User: The target is a restriction endonuclease type IV Mrr domain-containing protein from Sulfurovum sp. AS07-7.

Target sequence: MKELVELLAKKGIVFKSLKSIDASKLKSRKKIDIYIGVDLKNSYCALFQIYKKSRFIKKDANEVVELVQRLETFNESKIKFRYIIIKSPICSKAKLFLEENDFKVVEKIDAVS

Starting minibinder: SLEERFQRIQQRYNKGFDRIARRIDKNEGKDPKLVKKLKRMALHLQLKVIDEREEAEEEEANQ

Predicted starting complex, target first:
Amino acid sequence: MKELVELLAKKGIVFKSLKSIDASKLKSRKKIDIYIGVDLKNSYCALFQIYKKSRFIKKDANEVVELVQRLETFNESKIKFRYIIIKSPICSKAKLFLEENDFKVVEKIDAVS
Amino acid sequence: SLEERFQRIQQRYNKGFDRIARRIDKNEGKDPKLVKKLKRMALHLQLKVIDEREEAEEEEANQ
């Protein structure tokens, strides 16, 4: 959790609280870390940390968009900000689809060269 | 309960977070060095909350 928080802080994204949610509570068996957070303006945020090492494709993006919808139902609130952390290469169609669904894609290799 | 302990931990830091948030809003787009410093201060508070929550979890696990 601290590593994730520090990564997002480098991108100017900070939280006053962050809580882990078991994927099983959202009816998912995927190996994915799911968090719900509250930012400094008291808006709800969702964070998805992806451990997949292969290329992230549109099918994967569809599954994450469905998970955030289930998370809104679980938390009984609108998730205003949506973040996904991906370590592997991402297909351009998958990235576009995530952005169309209000995700900010955080790529761990996107540091300025 | 553990959830009640988490809420008490969060409450100890909420005023600090609120003060930092107001200063960020006041200085956003005007003083980028100060905004960056303020966000680092918020990160420090967030890490303290995480540490205290982890300590509470360990205490509950040892009972």

Model: All the structures and binding effects here are computed predictions, not measurements.

User: The first candidate has glycine in place of the binder's Asn14 and aspartate in place of Glu54. What happens?

Model: Asn14, in helix 1, has no stable contact, and Glu54, in helix 2, grazes target Lys2. The pair is predicted to weaken binding. Neither new residue engages the target, and links to target Lys41 and the Phe15 backbone disappear. Both substitutions may destabilize their helices.

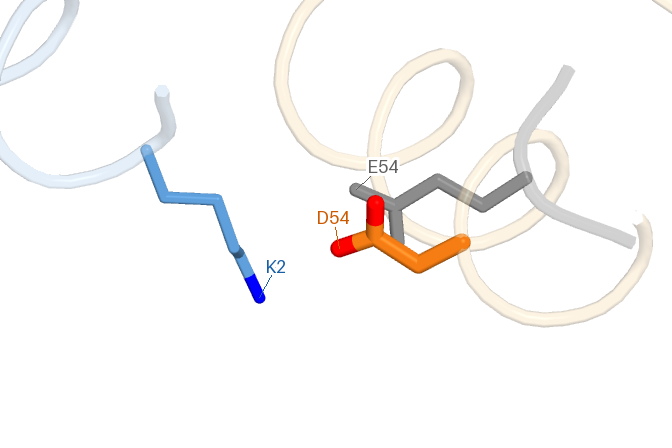
Aspartate in place of Glu54 near target Lys2, with the old side chain gray, the new one orange and target residues blue. The close-ups each come from a single predicted structure, whose polar contacts are dashed; the text counts only contacts that most of the models share.

User: What about tyrosine in place of Phe17 and aspartate in place of Arg53?

Model: Phe17 rests against target Lys16 and Leu40, while Arg53 hydrogen-bonds to the target's Leu18 backbone. This candidate is far less likely to bind, by the model. No reliable pose emerges, so the cause is unclear, though aspartate cannot donate arginine's hydrogen bond.

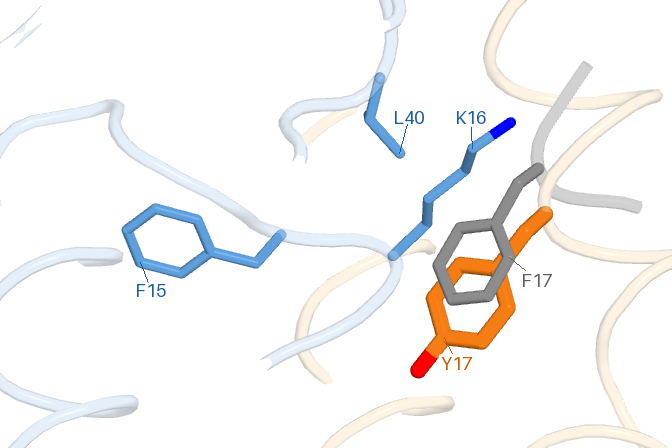
Tyrosine in place of Phe17, with target Phe15, Lys16 and Leu40.

User: And arginine in place of Lys39, with methionine in place of Leu47?

Model: Lys39 lies against target Gly12 and hydrogen-bonds to its backbone; Leu47 contacts target Lys2. The modelled interaction gets weaker. Met47 additionally reaches target Val5 and Glu6, but Arg39 only skims the loop, perhaps fitting it less well than lysine.

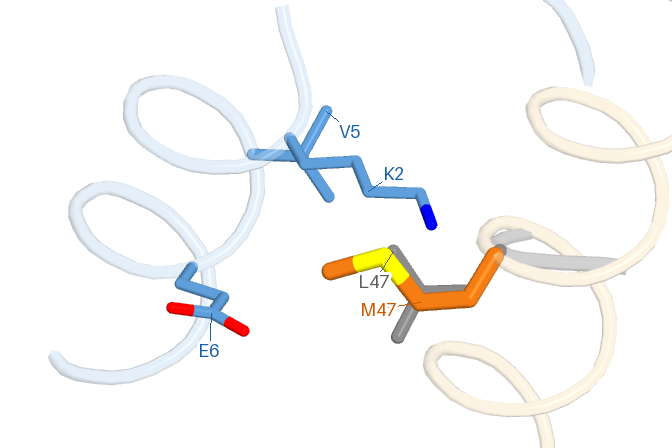
Methionine in place of Leu47, with target Lys2, Val5 and Glu6.

User: Serine in place of Asp25 and asparagine in place of Ile50?

Model: Asp25 forms a salt bridge with target Lys41, and Ile50 covers target Met1 and Lys2. The change is predicted to be very damaging. Ser25 loses the bridge, Asn50 hardly reaches Met1, and other helix 2 contacts fall away. A polar amide probably suits that greasy patch poorly.

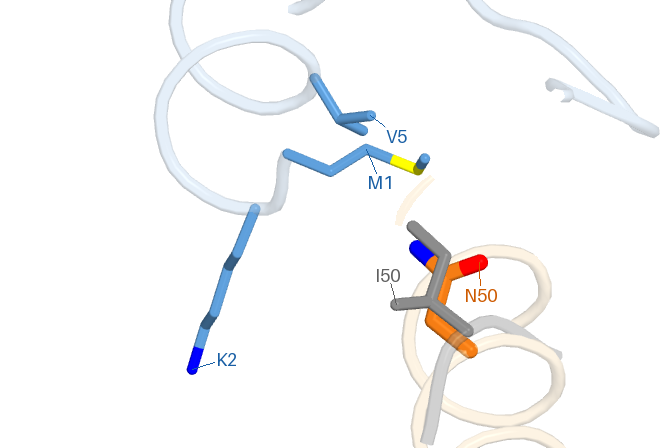
Asparagine in place of Ile50, with target Met1, Lys2 and Val5.

User: Valine in place of Asn14 and phenylalanine in place of Ile50?

Model: Asn14 sits clear of the target, while Ile50 meets target Met1 and Lys2. Predicted binding weakens sharply, with no dependable pose. The ring may be too bulky, although valine's modest helix propensity could also matter.

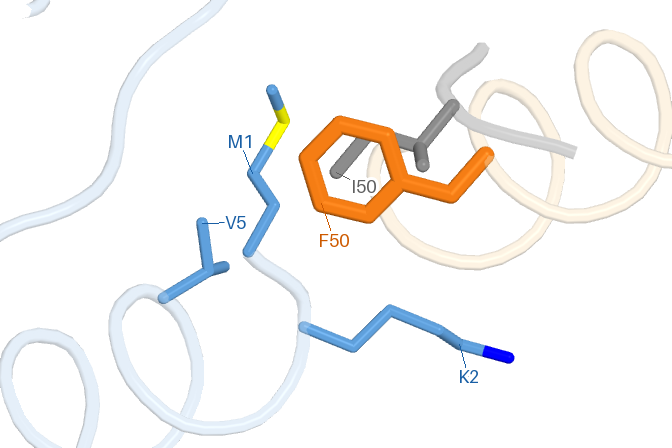
Phenylalanine in place of Ile50, with target Met1, Lys2 and Val5.

User: Alanine in place of Leu47 and glutamate in place of Asp51?

Model: Both old residues meet target Lys2, Leu47 by packing and Asp51 through a salt bridge. This is predicted to be very harmful, and the model cannot place the binder with confidence. Since glutamate keeps the charge, the lost leucine bulk is the likelier cause.

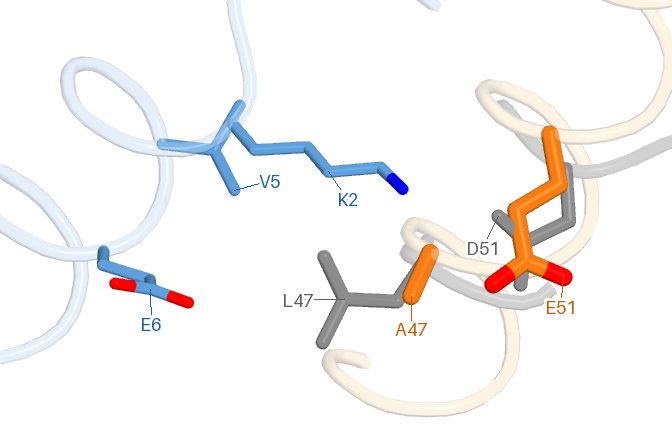
Alanine in place of Leu47 and glutamate in place of Asp51, with target Lys2, Val5 and Glu6.

User: Glutamate in place of Asp18 and phenylalanine in place of Ala21?

Model: Asp18 pairs with target Lys16, and Ala21 touches target Leu40. The modelled interaction gets much weaker. Phe21 spreads over target Phe15, Lys16 and Leu40, but the salt bridges from binder positions 18 and 25 vanish. The ring may wedge helix 1 away.

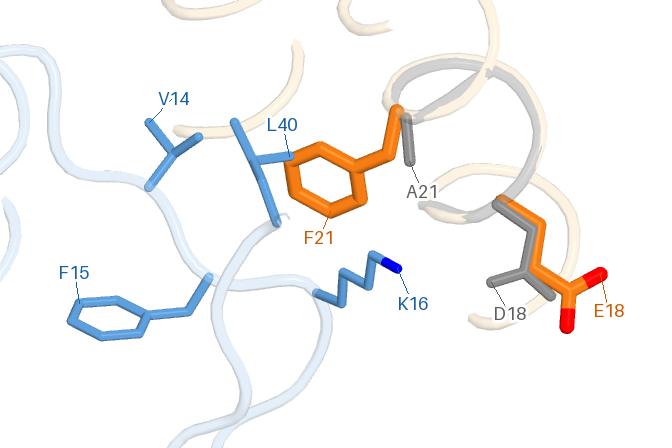
Phenylalanine in place of Ala21 and glutamate in place of Asp18, with the old binder overlaid on the new pose beside target Val14, Phe15, Lys16 and Leu40.

User: Tyrosine in place of both Phe17 and Asp51?

Model: Phe17 spans target Lys16 and Leu40, and Asp51 bridges to target Lys2. The candidate is less likely to bind, by the model. Tyr17 keeps Lys16 but loses Leu40, possibly because its hydroxyl dislikes nonpolar surroundings, and Tyr51 merely brushes Lys2.

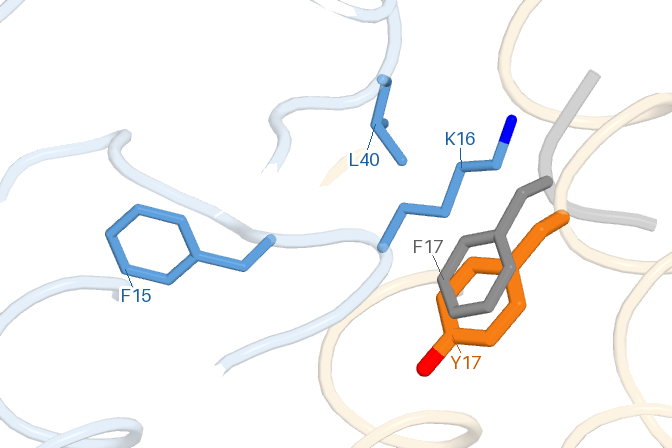
Tyrosine in place of Phe17, with target Phe15, Lys16 and Leu40.

User: Glycine in place of Ala21 and methionine in place of Arg40?

Model: Ala21 leans on target Leu40, while the binder's Arg40 has no lasting contact. The pair is predicted to strengthen binding and becomes the template. Gly21 only grazes Leu40 and Met40 holds no stable contact, so the contacts don't explain the gain. Removing a positive charge near a lysine-rich surface might help.

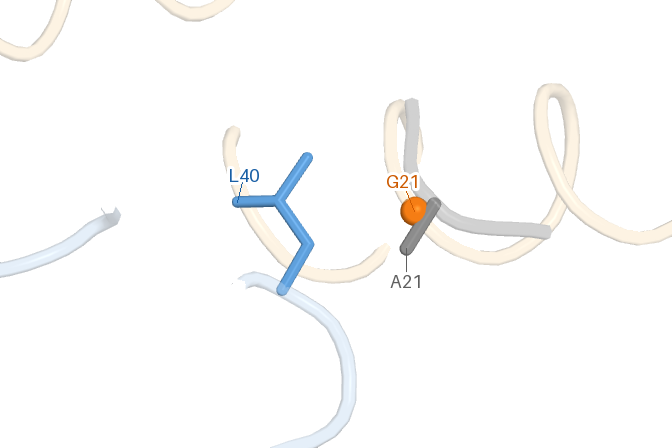
Glycine in place of Ala21, with target Leu40.

User: On that template, glutamate in place of Asp25 and alanine in place of Leu43?

Model: Asp25 bridges to target Lys41, and Leu43 lies along target Val5, Glu6 and Ala9. This is predicted to be tolerated, without a gain, so the template stays. Glu25 still touches Lys41, but Ala43 makes only faint contact. The binder's Leu47 picks up target Val5, perhaps compensating.

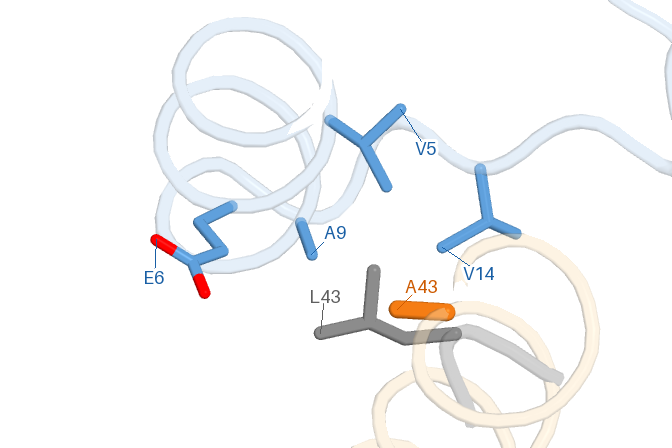
Alanine in place of Leu43, with target Val5, Glu6, Ala9 and Val14.

User: Threonine in place of Gln46 and tryptophan in place of Asp51?

Model: Gln46 sits against target Val5 and Phe15, and Asp51 pairs with target Lys2. Predicted binding is about unchanged. Thr46 trades packing for a hydrogen bond to the Phe15 backbone. Trp51 finds no partner, suggesting the salt bridge is dispensable.

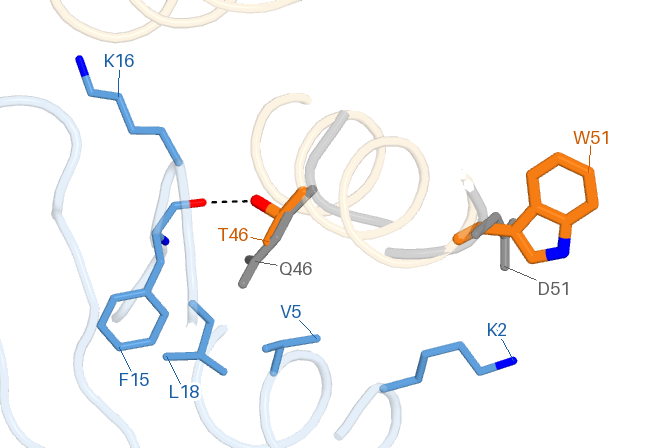
Threonine in place of Gln46 and tryptophan in place of Asp51, with target Lys2, Val5, Phe15, Lys16 and Leu18.

User: Leucine in place of Gln46 and lysine in place of Arg53?

Model: Gln46 contacts target Val5 and Phe15, while Arg53 bonds to the target's Leu18 backbone. The modelled interaction gets stronger, making this the new template. Leu46 keeps that packing and adds target Ser17; Lys53 loses the bond. Better nonpolar burial plausibly helps, though the substitutions aren't separated.

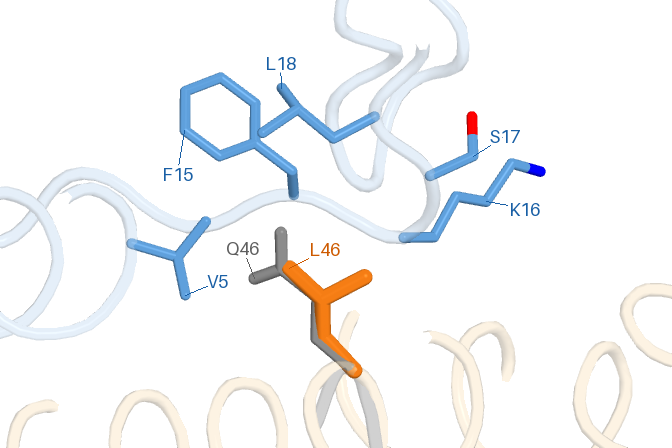
Leucine in place of Gln46, with target Val5, Phe15, Lys16, Ser17 and Leu18.

User: Glutamate in place of Asp25 and methionine in place of Lys36?

Model: Asp25 pairs with target Lys41, and Lys36 has no regular partner. The change is predicted to be harmless but no better. Glu25 scarcely touches Lys41, and Met36 skims target Ala9, Lys10 and Gly12. Both positions seem peripheral.

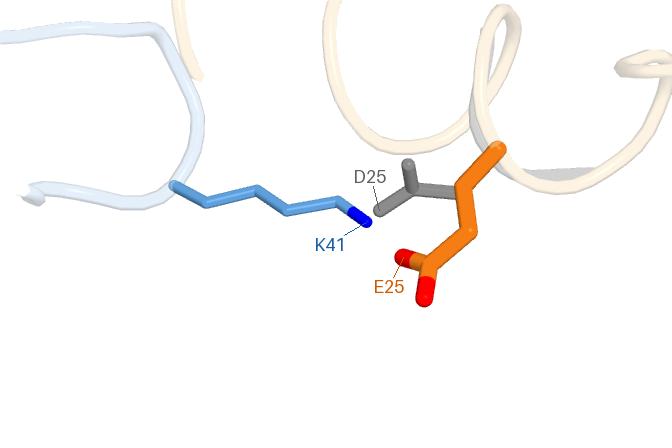
Glutamate in place of Asp25, with target Lys41.

User: Lysine in place of Met40 and glutamine in place of Leu46?

Model: In this template Met40 touches target Ala9, and Leu46 covers target Val5, Phe15 and Ser17. The candidate is much less likely to bind, by the model. Lys40 loses its contact, while Gln46 drops Ser17 but bonds to the Phe15 backbone. That bond apparently cannot make up for the nonpolar character lost across these positions.

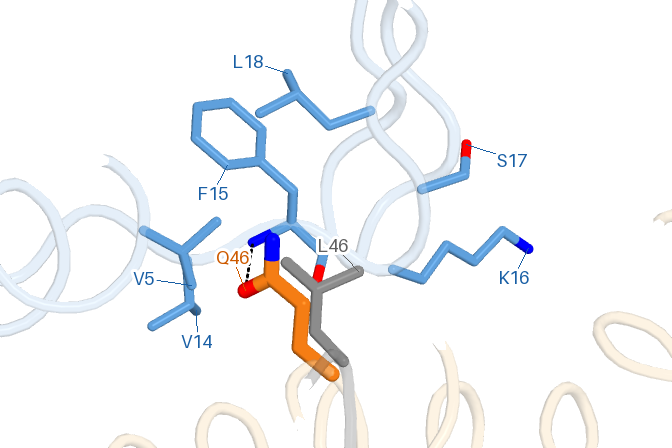
Glutamine in place of Leu46, with target Val5, Val14, Phe15, Lys16, Ser17 and Leu18.

User: Glutamate in place of Asp25 and alanine in place of Asp51?

Model: These aspartates bridge to target Lys41 and Lys2, respectively. The modelled interaction holds about level. Glu25 merely rests on Lys41 and Ala51 makes no stable contact. Such bridges may add little because water competes for the charges.

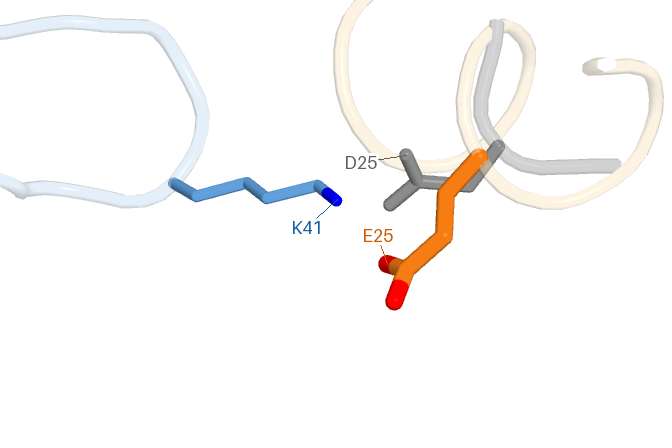
Glutamate in place of Asp25, with target Lys41.

User: Valine in place of Phe17 and alanine in place of Lys39?

Model: Phe17 contacts target Lys16 and Leu40; Lys39 lies over target Gly12 and Val14, bonding to the Gly12 backbone. This is predicted to weaken binding greatly. Val17 misses Leu40, and Ala39 only brushes Val14. Both are probably too short to hold the target's loops.

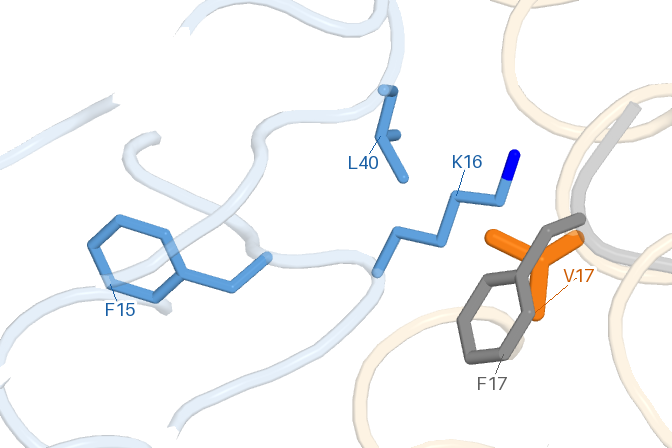
Valine in place of Phe17, with target Phe15, Lys16 and Leu40.

User: Alanine in place of Asp51 and glutamine in place of Glu55?

Model: Asp51 pairs with target Lys2, while Glu55 has no persistent contact. The pair is predicted to be tolerated, with little change. Neither replacement engages the target, again suggesting these acids are optional.

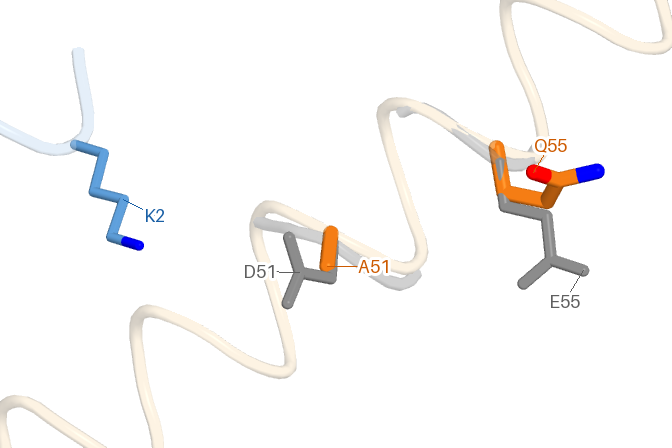
Alanine in place of Asp51 and glutamine in place of Glu55, with target Lys2.

User: Histidine in place of Gln10 and leucine in place of Lys39?

Model: Gln10 and Lys39 hydrogen-bond to the backbone of target Lys16 and Gly12, respectively. The change is predicted to be harmful. His10 touches target Ser17 and Leu39 keeps lysine's packing on target Gly12 and Val14, but both bonds are gone. Packing alone seems insufficient here.

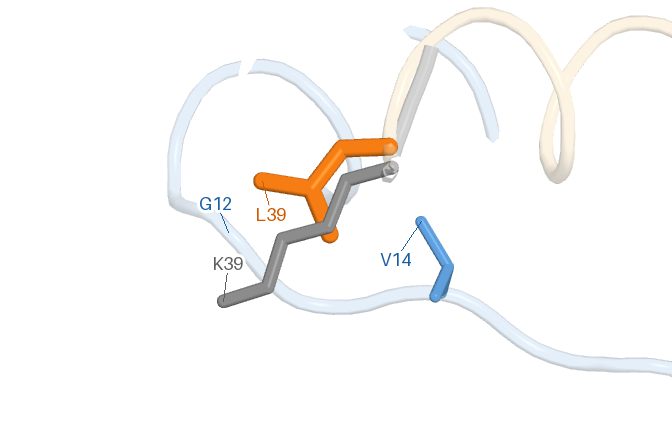
Leucine in place of Lys39, with target Gly12 and Val14.

User: Glutamine in place of Asp25 and phenylalanine in place of Leu47?

Model: Asp25 bridges to target Lys41, and Leu47 leans on target Lys2. Binding is predicted to stay about the same, so the template remains. Gln25 loses the bridge, while Phe47 touches target Lys2 and Val5, suggesting room for a larger nonpolar group.

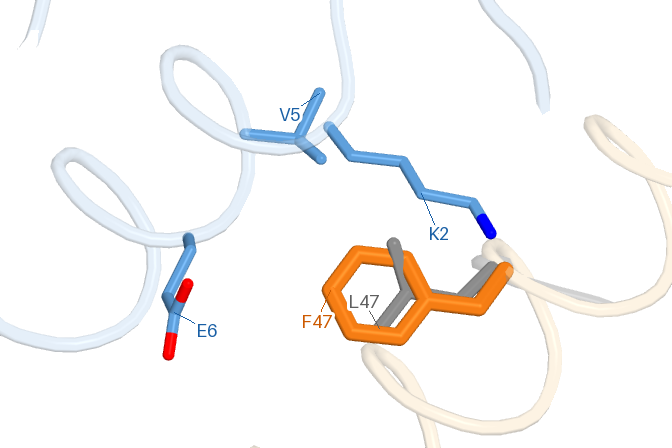
Phenylalanine in place of Leu47, with target Lys2, Val5 and Glu6.

User: Which design comes out best?

Model: The template carrying Gly21, Met40, Leu46 and Lys53 is far more likely to bind than the starting design, by the model, and its predicted interface is confident.

Its sequence: SLEERFQRIQQRYNKGFDRIGRRIDKNEGKDPKLVKKLKMMALHLLLKVIDEKEEAEEEEANQ

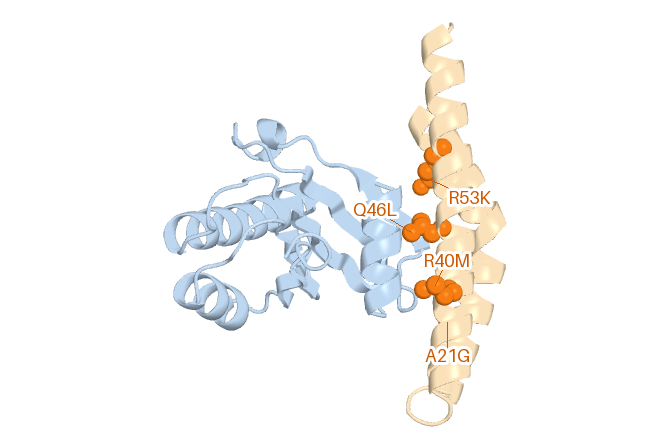
The final complex, with the target pale blue, the binder pale orange and side chains that differ from the start as orange spheres.

User: So what does this target want from a binder?

Model: The predictions favor a nonpolar face on helix 2: Met40 by target Ala9, Leu46 over target Val5 and Phe15, a large hydrophobe at 47 by target Lys2, and Ile50 on target Met1. In helix 1, they favor Phe17 against target Lys16 and Leu40, with a small residue at 21. Gln10 and Lys39 supply backbone hydrogen bonds that appear worth keeping, whereas Asp25, Leu43 and Asp51 look replaceable.

Substitutions came in pairs, so individual roles remain inferences. The predictions argue against bulk at 21, shrinking 17, 39 or 47, tyrosine at 17, a polar or aromatic residue at 50, an acid at 53, and making 40 and 46 polar together.